Editing a minibinder against a Sphingomonas TPM domain-containing protein

Target sequence: MPNARPAPAGYDFPALTGRVVDSANLLSVSERRRLSNQLVDAEKKSKHQFVVVTVKSLGGHVIADYGVNLGRTWGIGRKCFNDGVLLIVAPNERKVRIEVGTGLEKALRDEEAGAIIRDDILPRFKEGKFADGIFAGSEAIIREITE

Starting binder: DDEDDEDDEYLLALADALYDSVPEIRALFRKNGGKESNLSDEDKAELRRLAREAKRQGKLPAKTYPI

Every structure and effect described here is computed, with outcomes based on how a modelled interface is rated, and nothing is measured.

1. Binder Gly34 and Glu36 make backbone hydrogen bonds with target Val62 and Gly60, and Glu36 forms a salt bridge with target Lys95. Binder Tyr65 bonds to target Val96 and Arg118 and lies against Gly114, Ile117, Arg118 and Leu122. Is Gly34Asn + Glu36Tyr + Tyr65Glu a downgrade from the starting design? Yes, a large predicted downgrade, so the start remains the current lead. The binder can no longer be placed reliably. A charge beside nonpolar side chains may be costly, but this round cannot separate the edits.

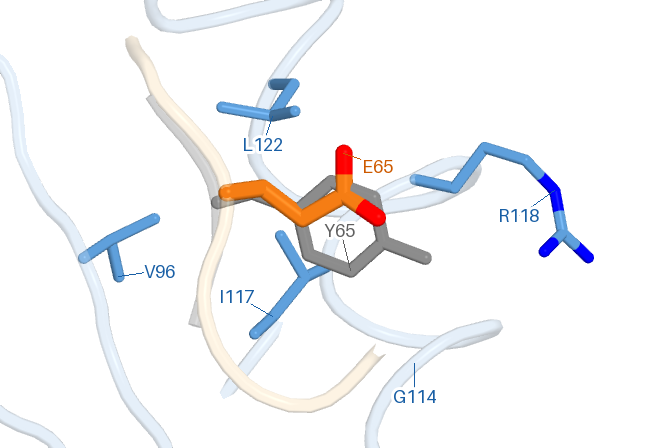
Tyr65Glu beside target Val96, Gly114, Ile117, Arg118 and Leu122, with the old side chain gray, the new one orange and target residues blue. Throughout, dashed lines are the polar contacts of just the one model drawn; the text follows the consensus of the predictions, so the two can differ.

2. Binder Asp16, in the first helix, touches target Val62 and forms a salt bridge with Lys95. Is Asp16Glu a gain-of-affinity edit? Yes, predicted affinity improves greatly, and the variant becomes the current lead. Glu16 keeps those contacts and adds a hydrogen bond to the backbone of target Ile63. The reach of one extra methylene probably explains the gain, which comes even though binder Tyr19 and Lys35 lose contacts with target Val62 and Gly59.

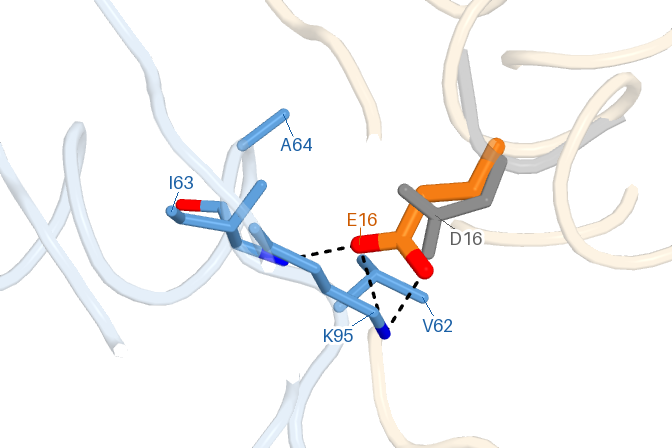
Asp16Glu beside target Val62, Ile63, Ala64 and Lys95.

3. Binder loop residue Glu36 bonds to the backbone of target Gly60, touches Val62 and pairs with the charge of Lys95. Does Glu36Met improve, impair or maintain binding? It is predicted to maintain it, and the edit is not kept. Methionine retains the Gly60 and Val62 contacts, and binder Tyr19 returns to target Val62. The lost salt bridge seems to be either minor or offset by that packing.

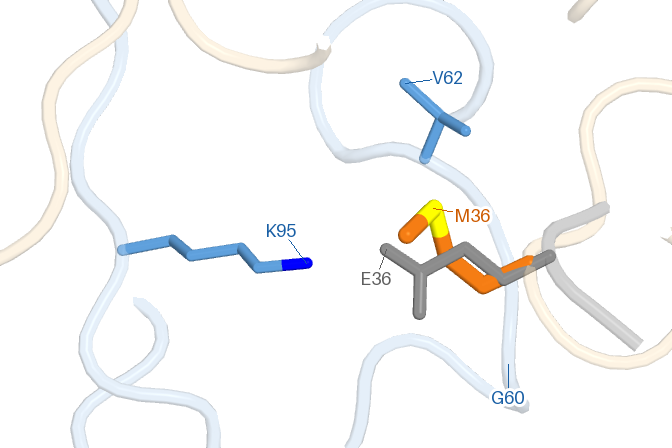
Glu36Met beside target Gly60, Val62 and Lys95.

4. Binder Gly34, in the same loop, offers only a backbone hydrogen bond with target Val62. Is Gly34Asn worth synthesizing for tighter binding? Yes, it is predicted to bind better and becomes the current lead. Asparagine keeps that bond and also touches and hydrogen-bonds to target Asp65, while binder Tyr19 and Lys35 regain their contacts with target Val62 and Gly59. The amide likely gives the loop another anchor.

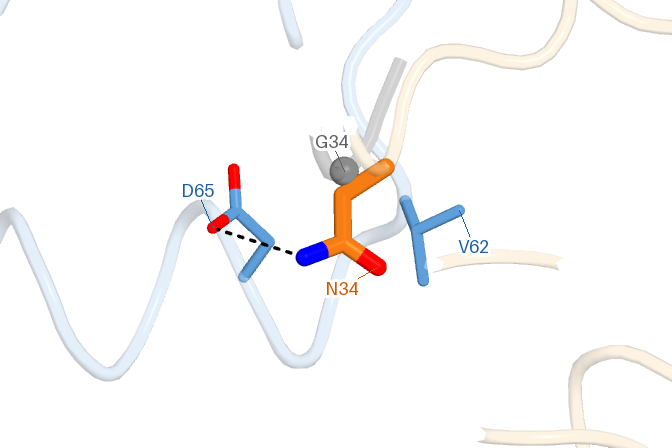
Gly34Asn beside target Val62 and Asp65.

5. Binder Asp20, in the first helix, forms a salt bridge with target Arg97. Should Asp20Glu be considered a downgrade? Yes, a large one in the prediction, so Asp20 stays. Glutamate makes the same salt bridge, and the contacts do not explain the loss.

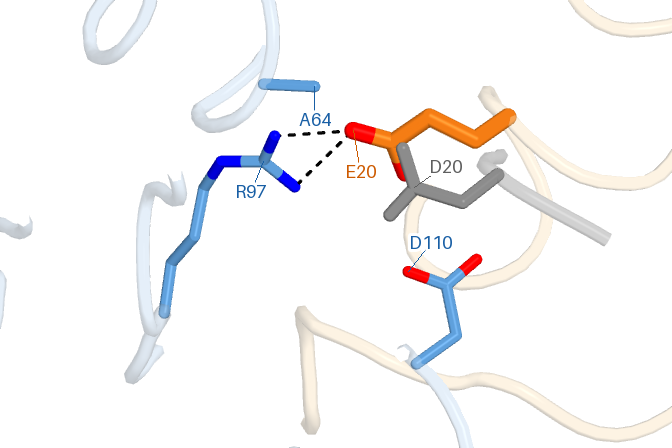
Asp20Glu beside target Ala64, Arg97 and Asp110.

6. Binder strand residue Tyr65 pairs with the backbone of target Val96, hydrogen-bonds to Arg118 and rests against the target helix from Gly114 to Leu122. Does Tyr65Gln gain affinity? Yes, modelled affinity improves, and the edit joins the current lead. Glutamine keeps the Val96, Ile117 and Leu122 contacts, leaves Arg118 and hydrogen-bonds to the Gly114 backbone. That bond may outweigh the lost ring and the contacts that binder Ala62 and Lys63 give up with target Gly114 and Val100.

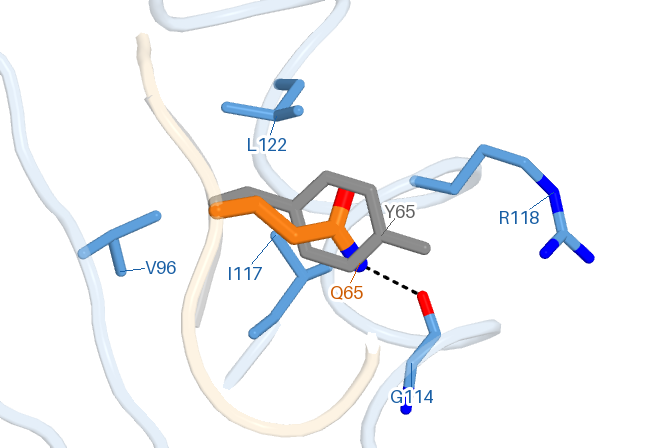
Tyr65Gln beside target Val96, Gly114, Ile117, Arg118 and Leu122.

7. Binder loop residue Lys35 hydrogen-bonds to the backbone of target Gly59 and lies along Gly60 and His61. Does Lys35Leu improve, impair or maintain binding? Binding is expected to hold steady, and the current lead is unchanged. Leucine touches only target His61, which suggests that neither the charge nor the Gly59 bond is essential.

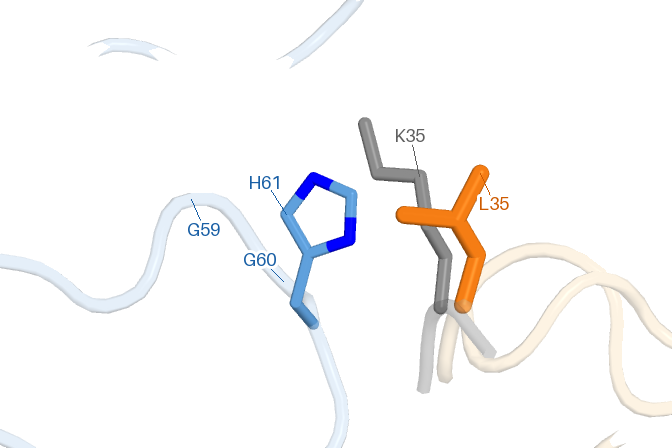
Lys35Leu beside target Gly59, Gly60 and His61.

8. Binder Pro66, in the strand, only grazes target Arg94 and Leu122. Is Pro66Ile worth making for tighter binding? Probably not, since predicted binding looks unchanged, and Pro66 stays. Isoleucine settles against target Lys95 while binder Ile67 loses touch with target Val96, so the two changes may cancel.

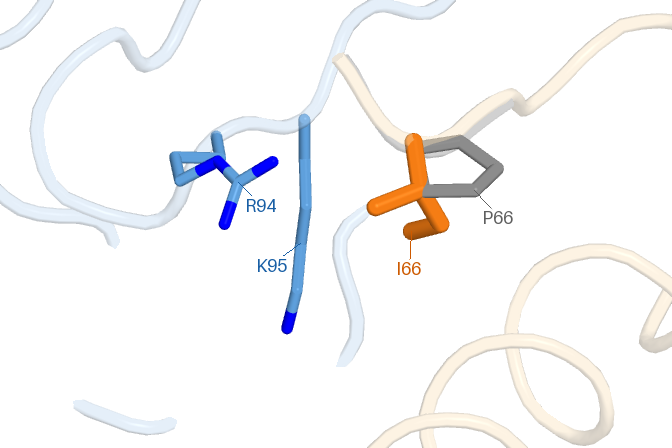
Pro66Ile beside target Arg94 and Lys95.

9. Binder Ser21, in the first helix, has no lasting contact with the target. Is Ser21Glu a downgrade? No, it is essentially a lateral move in the prediction, and it is not adopted. Glutamate comes near the like charge of target Asp110, but perhaps has enough room to turn toward solvent.

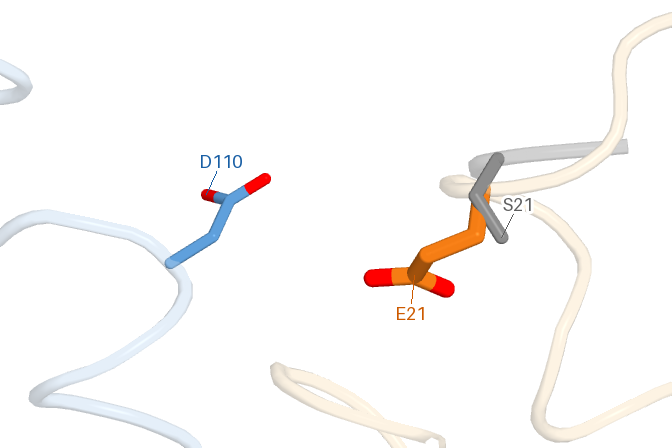
Ser21Glu beside target Asp110.

10. Binder Glu16 engages target Val62, Ile63 and Lys95, binder Ser21 has no regular partner, and binder Glu36 engages target Gly60 and Lys95. Does Glu16Asp + Ser21Glu + Glu36Leu gain affinity? No, predicted affinity falls sharply, and the current lead stands. No dependable bound arrangement emerges. Reversing the edit from round 2 is a plausible cause, perhaps worsened by removing another acid near target Lys95, but the combination cannot prove it.

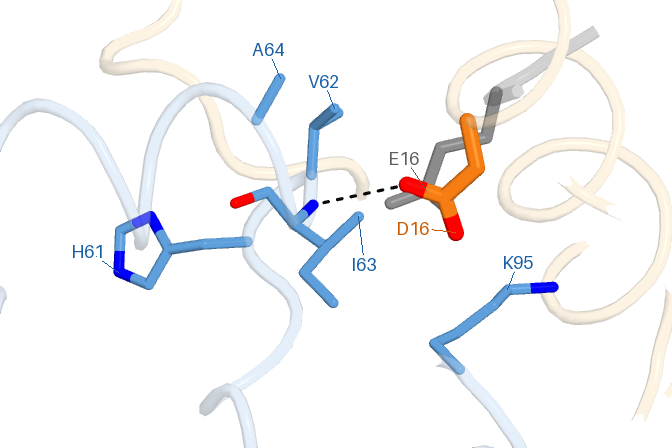
Glu16Asp beside target His61, Val62, Ile63, Ala64 and Lys95.

11. Binder Arg48, in the third helix, makes no consistent target contact. Does Arg48Ala improve, impair or maintain binding? It is predicted to maintain it, and Arg48 stays. Alanine finds no partner either, as one would expect for a position outside the interface.

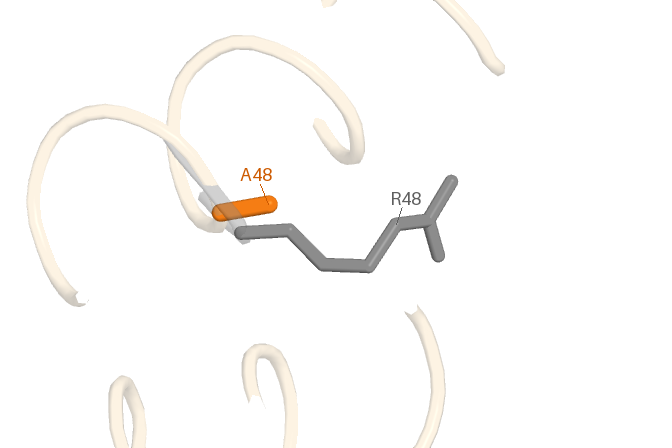
Arg48Ala, with no target residue near enough to draw.

12. Binder Lys63, just before the strand, pairs with the backbone of target Ile98 and forms a salt bridge with Asp110, though it sits near positive Arg97. Is Lys63Glu worth synthesizing for tighter binding? No, it is predicted to bind far worse and is dropped. The backbone bond survives, but an acid now lies against target Asp110, probably turning attraction into repulsion.

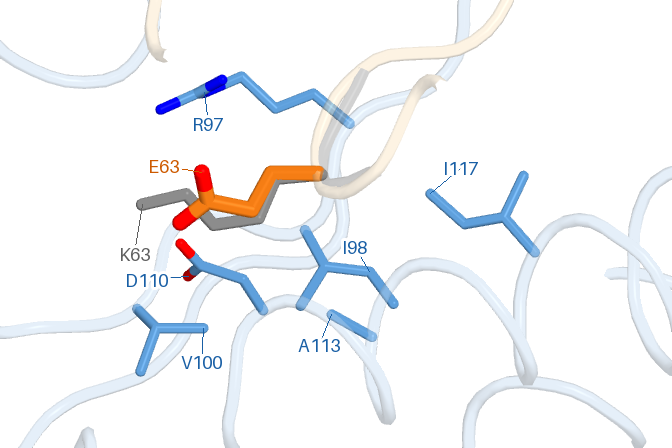
Lys63Glu among target Arg97, Ile98, Val100 and Asp110.

13. Binder Lys63 again starts with its bond to target Ile98, its salt bridge to Asp110 and Arg97 nearby. Is Lys63Ile a downgrade? Yes, a predicted downgrade, so lysine stays. Isoleucine keeps the backbone bond and touches target Arg97 and Asp110. The loss is milder than with glutamate, which fits forfeiting the salt bridge without adding repulsion.

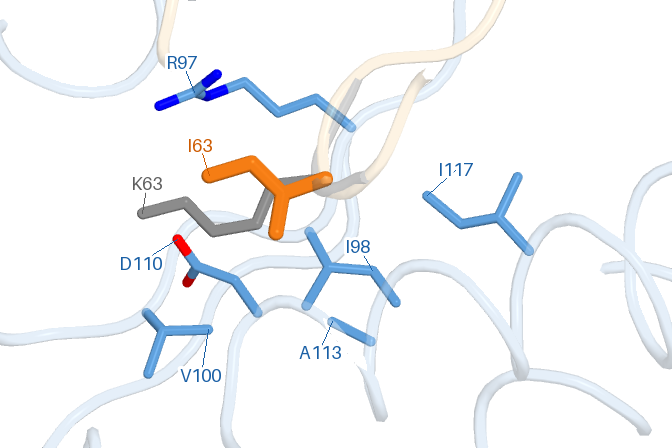
Lys63Ile among target Arg97, Ile98, Val100 and Asp110.

14. Binder Lys35 contacts target Gly59, Gly60 and His61, binder Glu36 holds target Gly60 and Lys95, and binder Glu42, in the third helix, has no stable target contact. Does Lys35Asn + Glu36Tyr + Glu42Ala gain affinity? Yes, computed affinity improves, and all three edits enter the current lead. Asn35 and Tyr36 preserve the hydrogen bonds to the target backbone but release His61 and Lys95. These contacts do not explain the gain, and no single edit can take the credit.

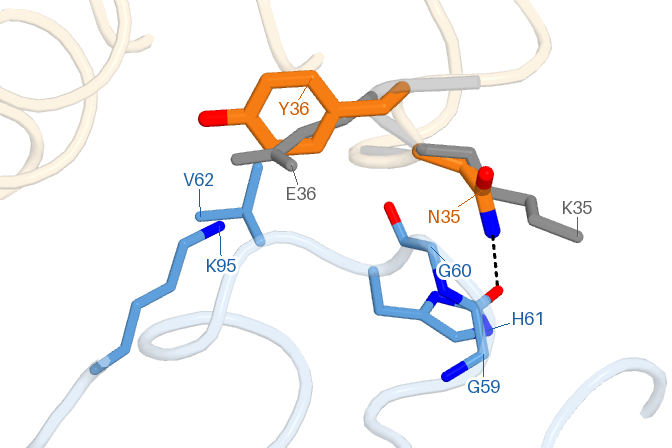
Lys35Asn + Glu36Tyr beside target Gly59, Gly60, His61, Val62 and Lys95.

15. Binder Tyr36 makes just a backbone hydrogen bond with target Gly60. Does Tyr36His improve, impair or maintain binding? Modelled binding is maintained, and tyrosine stays. Histidine keeps that bond, touches target Val62 and hydrogen-bonds to Lys95. As in round 3, side-chain contacts here seem to count for little.

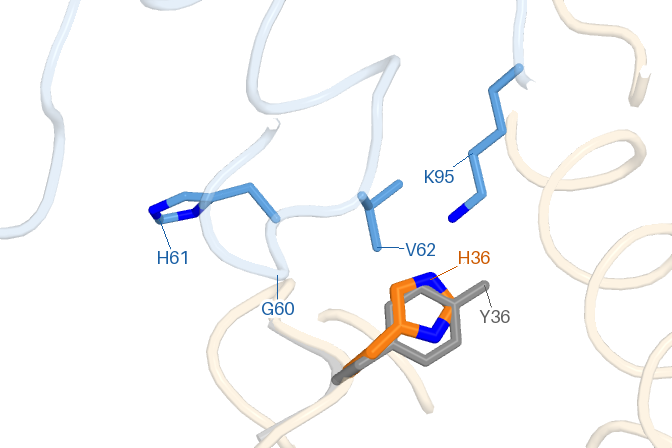
Tyr36His beside target Gly60, His61, Val62 and Lys95.

16. Binder Gln65 bonds to the backbones of target Val96 and Gly114 and rests on Ile117 and Leu122. Is Gln65Leu worth making for tighter binding? No, it is expected to bind worse, so glutamine stays. Leucine loses the Gly114 bond but adds packing with target Arg118, and binder Ala62, Lys63 and Thr64 pick up contacts. Apparently these do not make up for a well-placed amide.

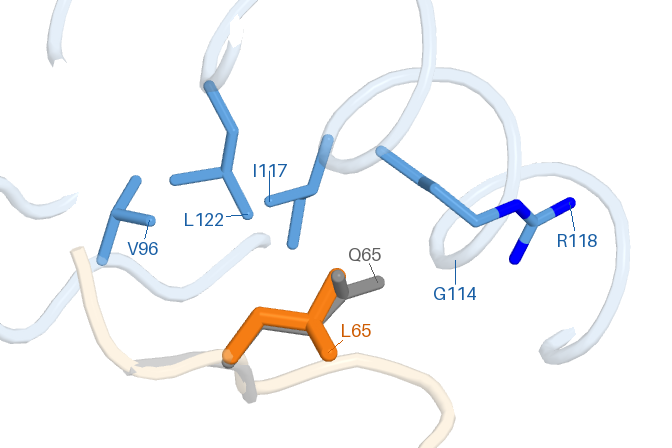
Gln65Leu beside target Val96, Gly114, Ile117, Arg118 and Leu122.

17. The binder's C-terminal Ile67 hydrogen-bonds through its backbone to target Arg94 and nestles among Arg94, Lys95, Val96, Leu122 and Phe125. Is Ile67Trp a downgrade? No, the prediction is a lateral move, and Ile67 stays. Tryptophan also reaches target Pro91, Lys126 and Phe130 but gives up some hydrogen bonding to Arg94. The site seems to accept extra bulk without rewarding it.

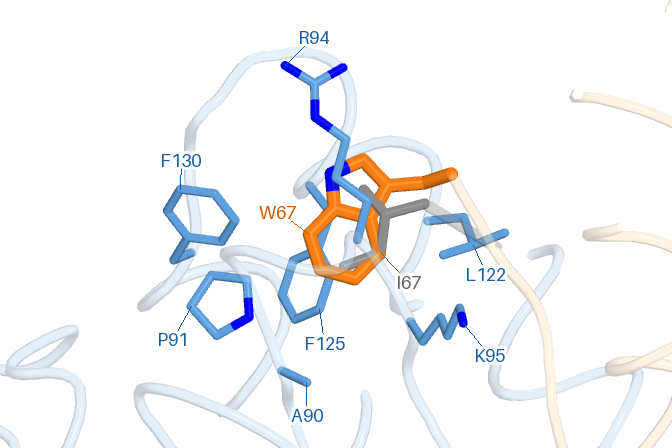
Ile67Trp among target Pro91, Arg94, Leu122, Phe125 and Phe130.

18. Binder Asp20 pairs with target Arg97, binder Ala62 touches target Asp110, and binder Ile67 fills the site between target Arg94 and Phe125. Does Asp20Pro + Ala62Val + Ile67Val gain affinity? No, predicted affinity drops steeply, and none is kept. The binder shifts, all three positions lose steady contact, and binder Asn34 stops packing against target Val62. Proline may distort the first helix, though its effect is not isolated.

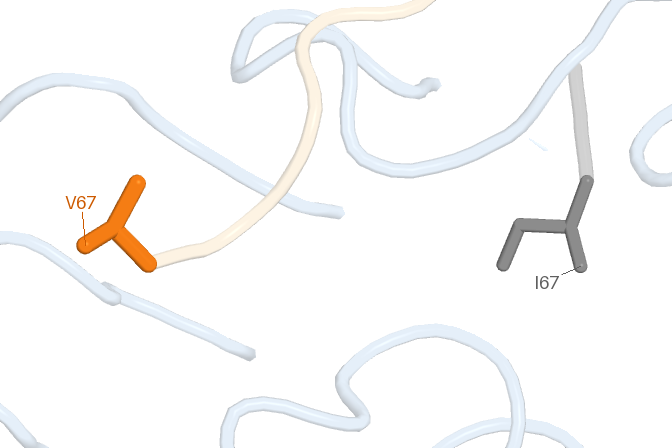
Ile67Val, with the earlier binder overlaid on the variant and no target residue near enough to draw.

19. Binder strand residue Thr64 touches target Ile63 and hydrogen-bonds to Arg97. Does Thr64Asp improve, impair or maintain binding? It is predicted to impair it severely, so threonine stays. Aspartate still touches target Ile63 and gains a salt bridge with Arg97, while binder Ile67 loses contact with target Val96. Aspartate suits a strand less well than threonine and is costly to strip of water, which may outweigh the new charge pair.

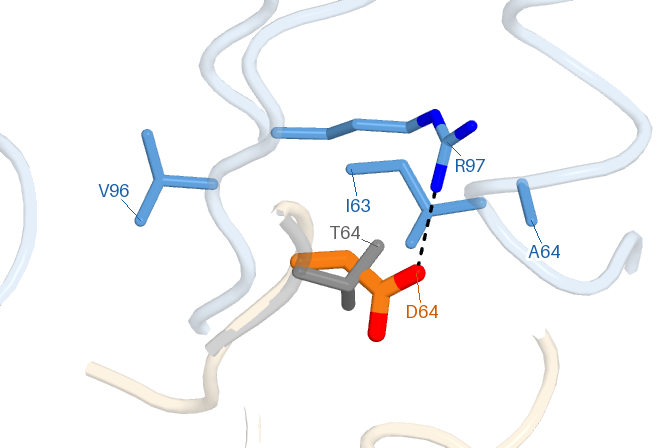
Thr64Asp beside target Ile63, Ala64, Val96 and Arg97.

The best design comes from round 14. It carries Asp16Glu + Gly34Asn + Lys35Asn + Glu36Tyr + Glu42Ala + Tyr65Gln, has a confidently modelled interface and is predicted to bind far better than the start.

Final binder: DDEDDEDDEYLLALAEALYDSVPEIRALFRKNGNNYSNLSDADKAELRRLAREAKRQGKLPAKTQPI

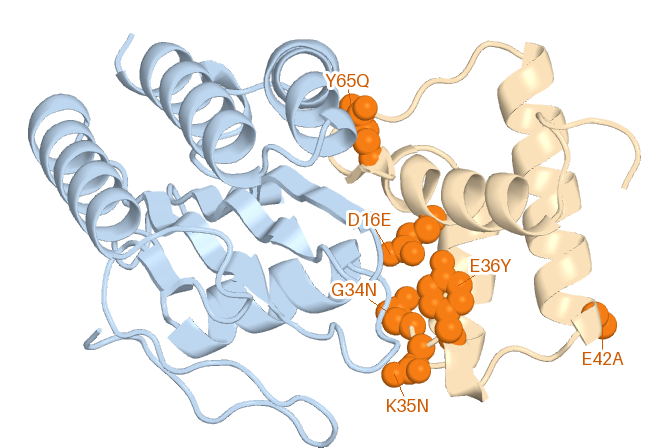
The whole final complex, with the target pale blue, the binder pale orange and side chains that differ from the start as orange spheres.

Against this target, the predictions favor backbone pairing in two places: binder loop residues 34 and 36 with target Val62 and Gly60, and binder residues 63, 65 and 67 with target Ile98, Val96 and Arg94. In the first helix they favor acids of particular lengths, glutamate at 16 for target Lys95 and the Ile63 backbone, and aspartate at 20 for target Arg97. Binder Tyr19 and Phe29 cover target Val62, though neither is varied. Amides do best at binder 34 and 65, reaching target Asp65 and Gly114. Binder 63 prefers a positive charge for target Asp110, 64 prefers threonine to aspartate, and 67 accepts hydrophobic isoleucine or tryptophan, while 35 and 36 tolerate varied side chains.

The predictions disfavor an acid at binder 63 or 64, a longer acid at 20, and a purely aliphatic side chain at 63 or 65. Proline at 20 and glutamate at 65 are suspect too, although each appears only alongside other edits.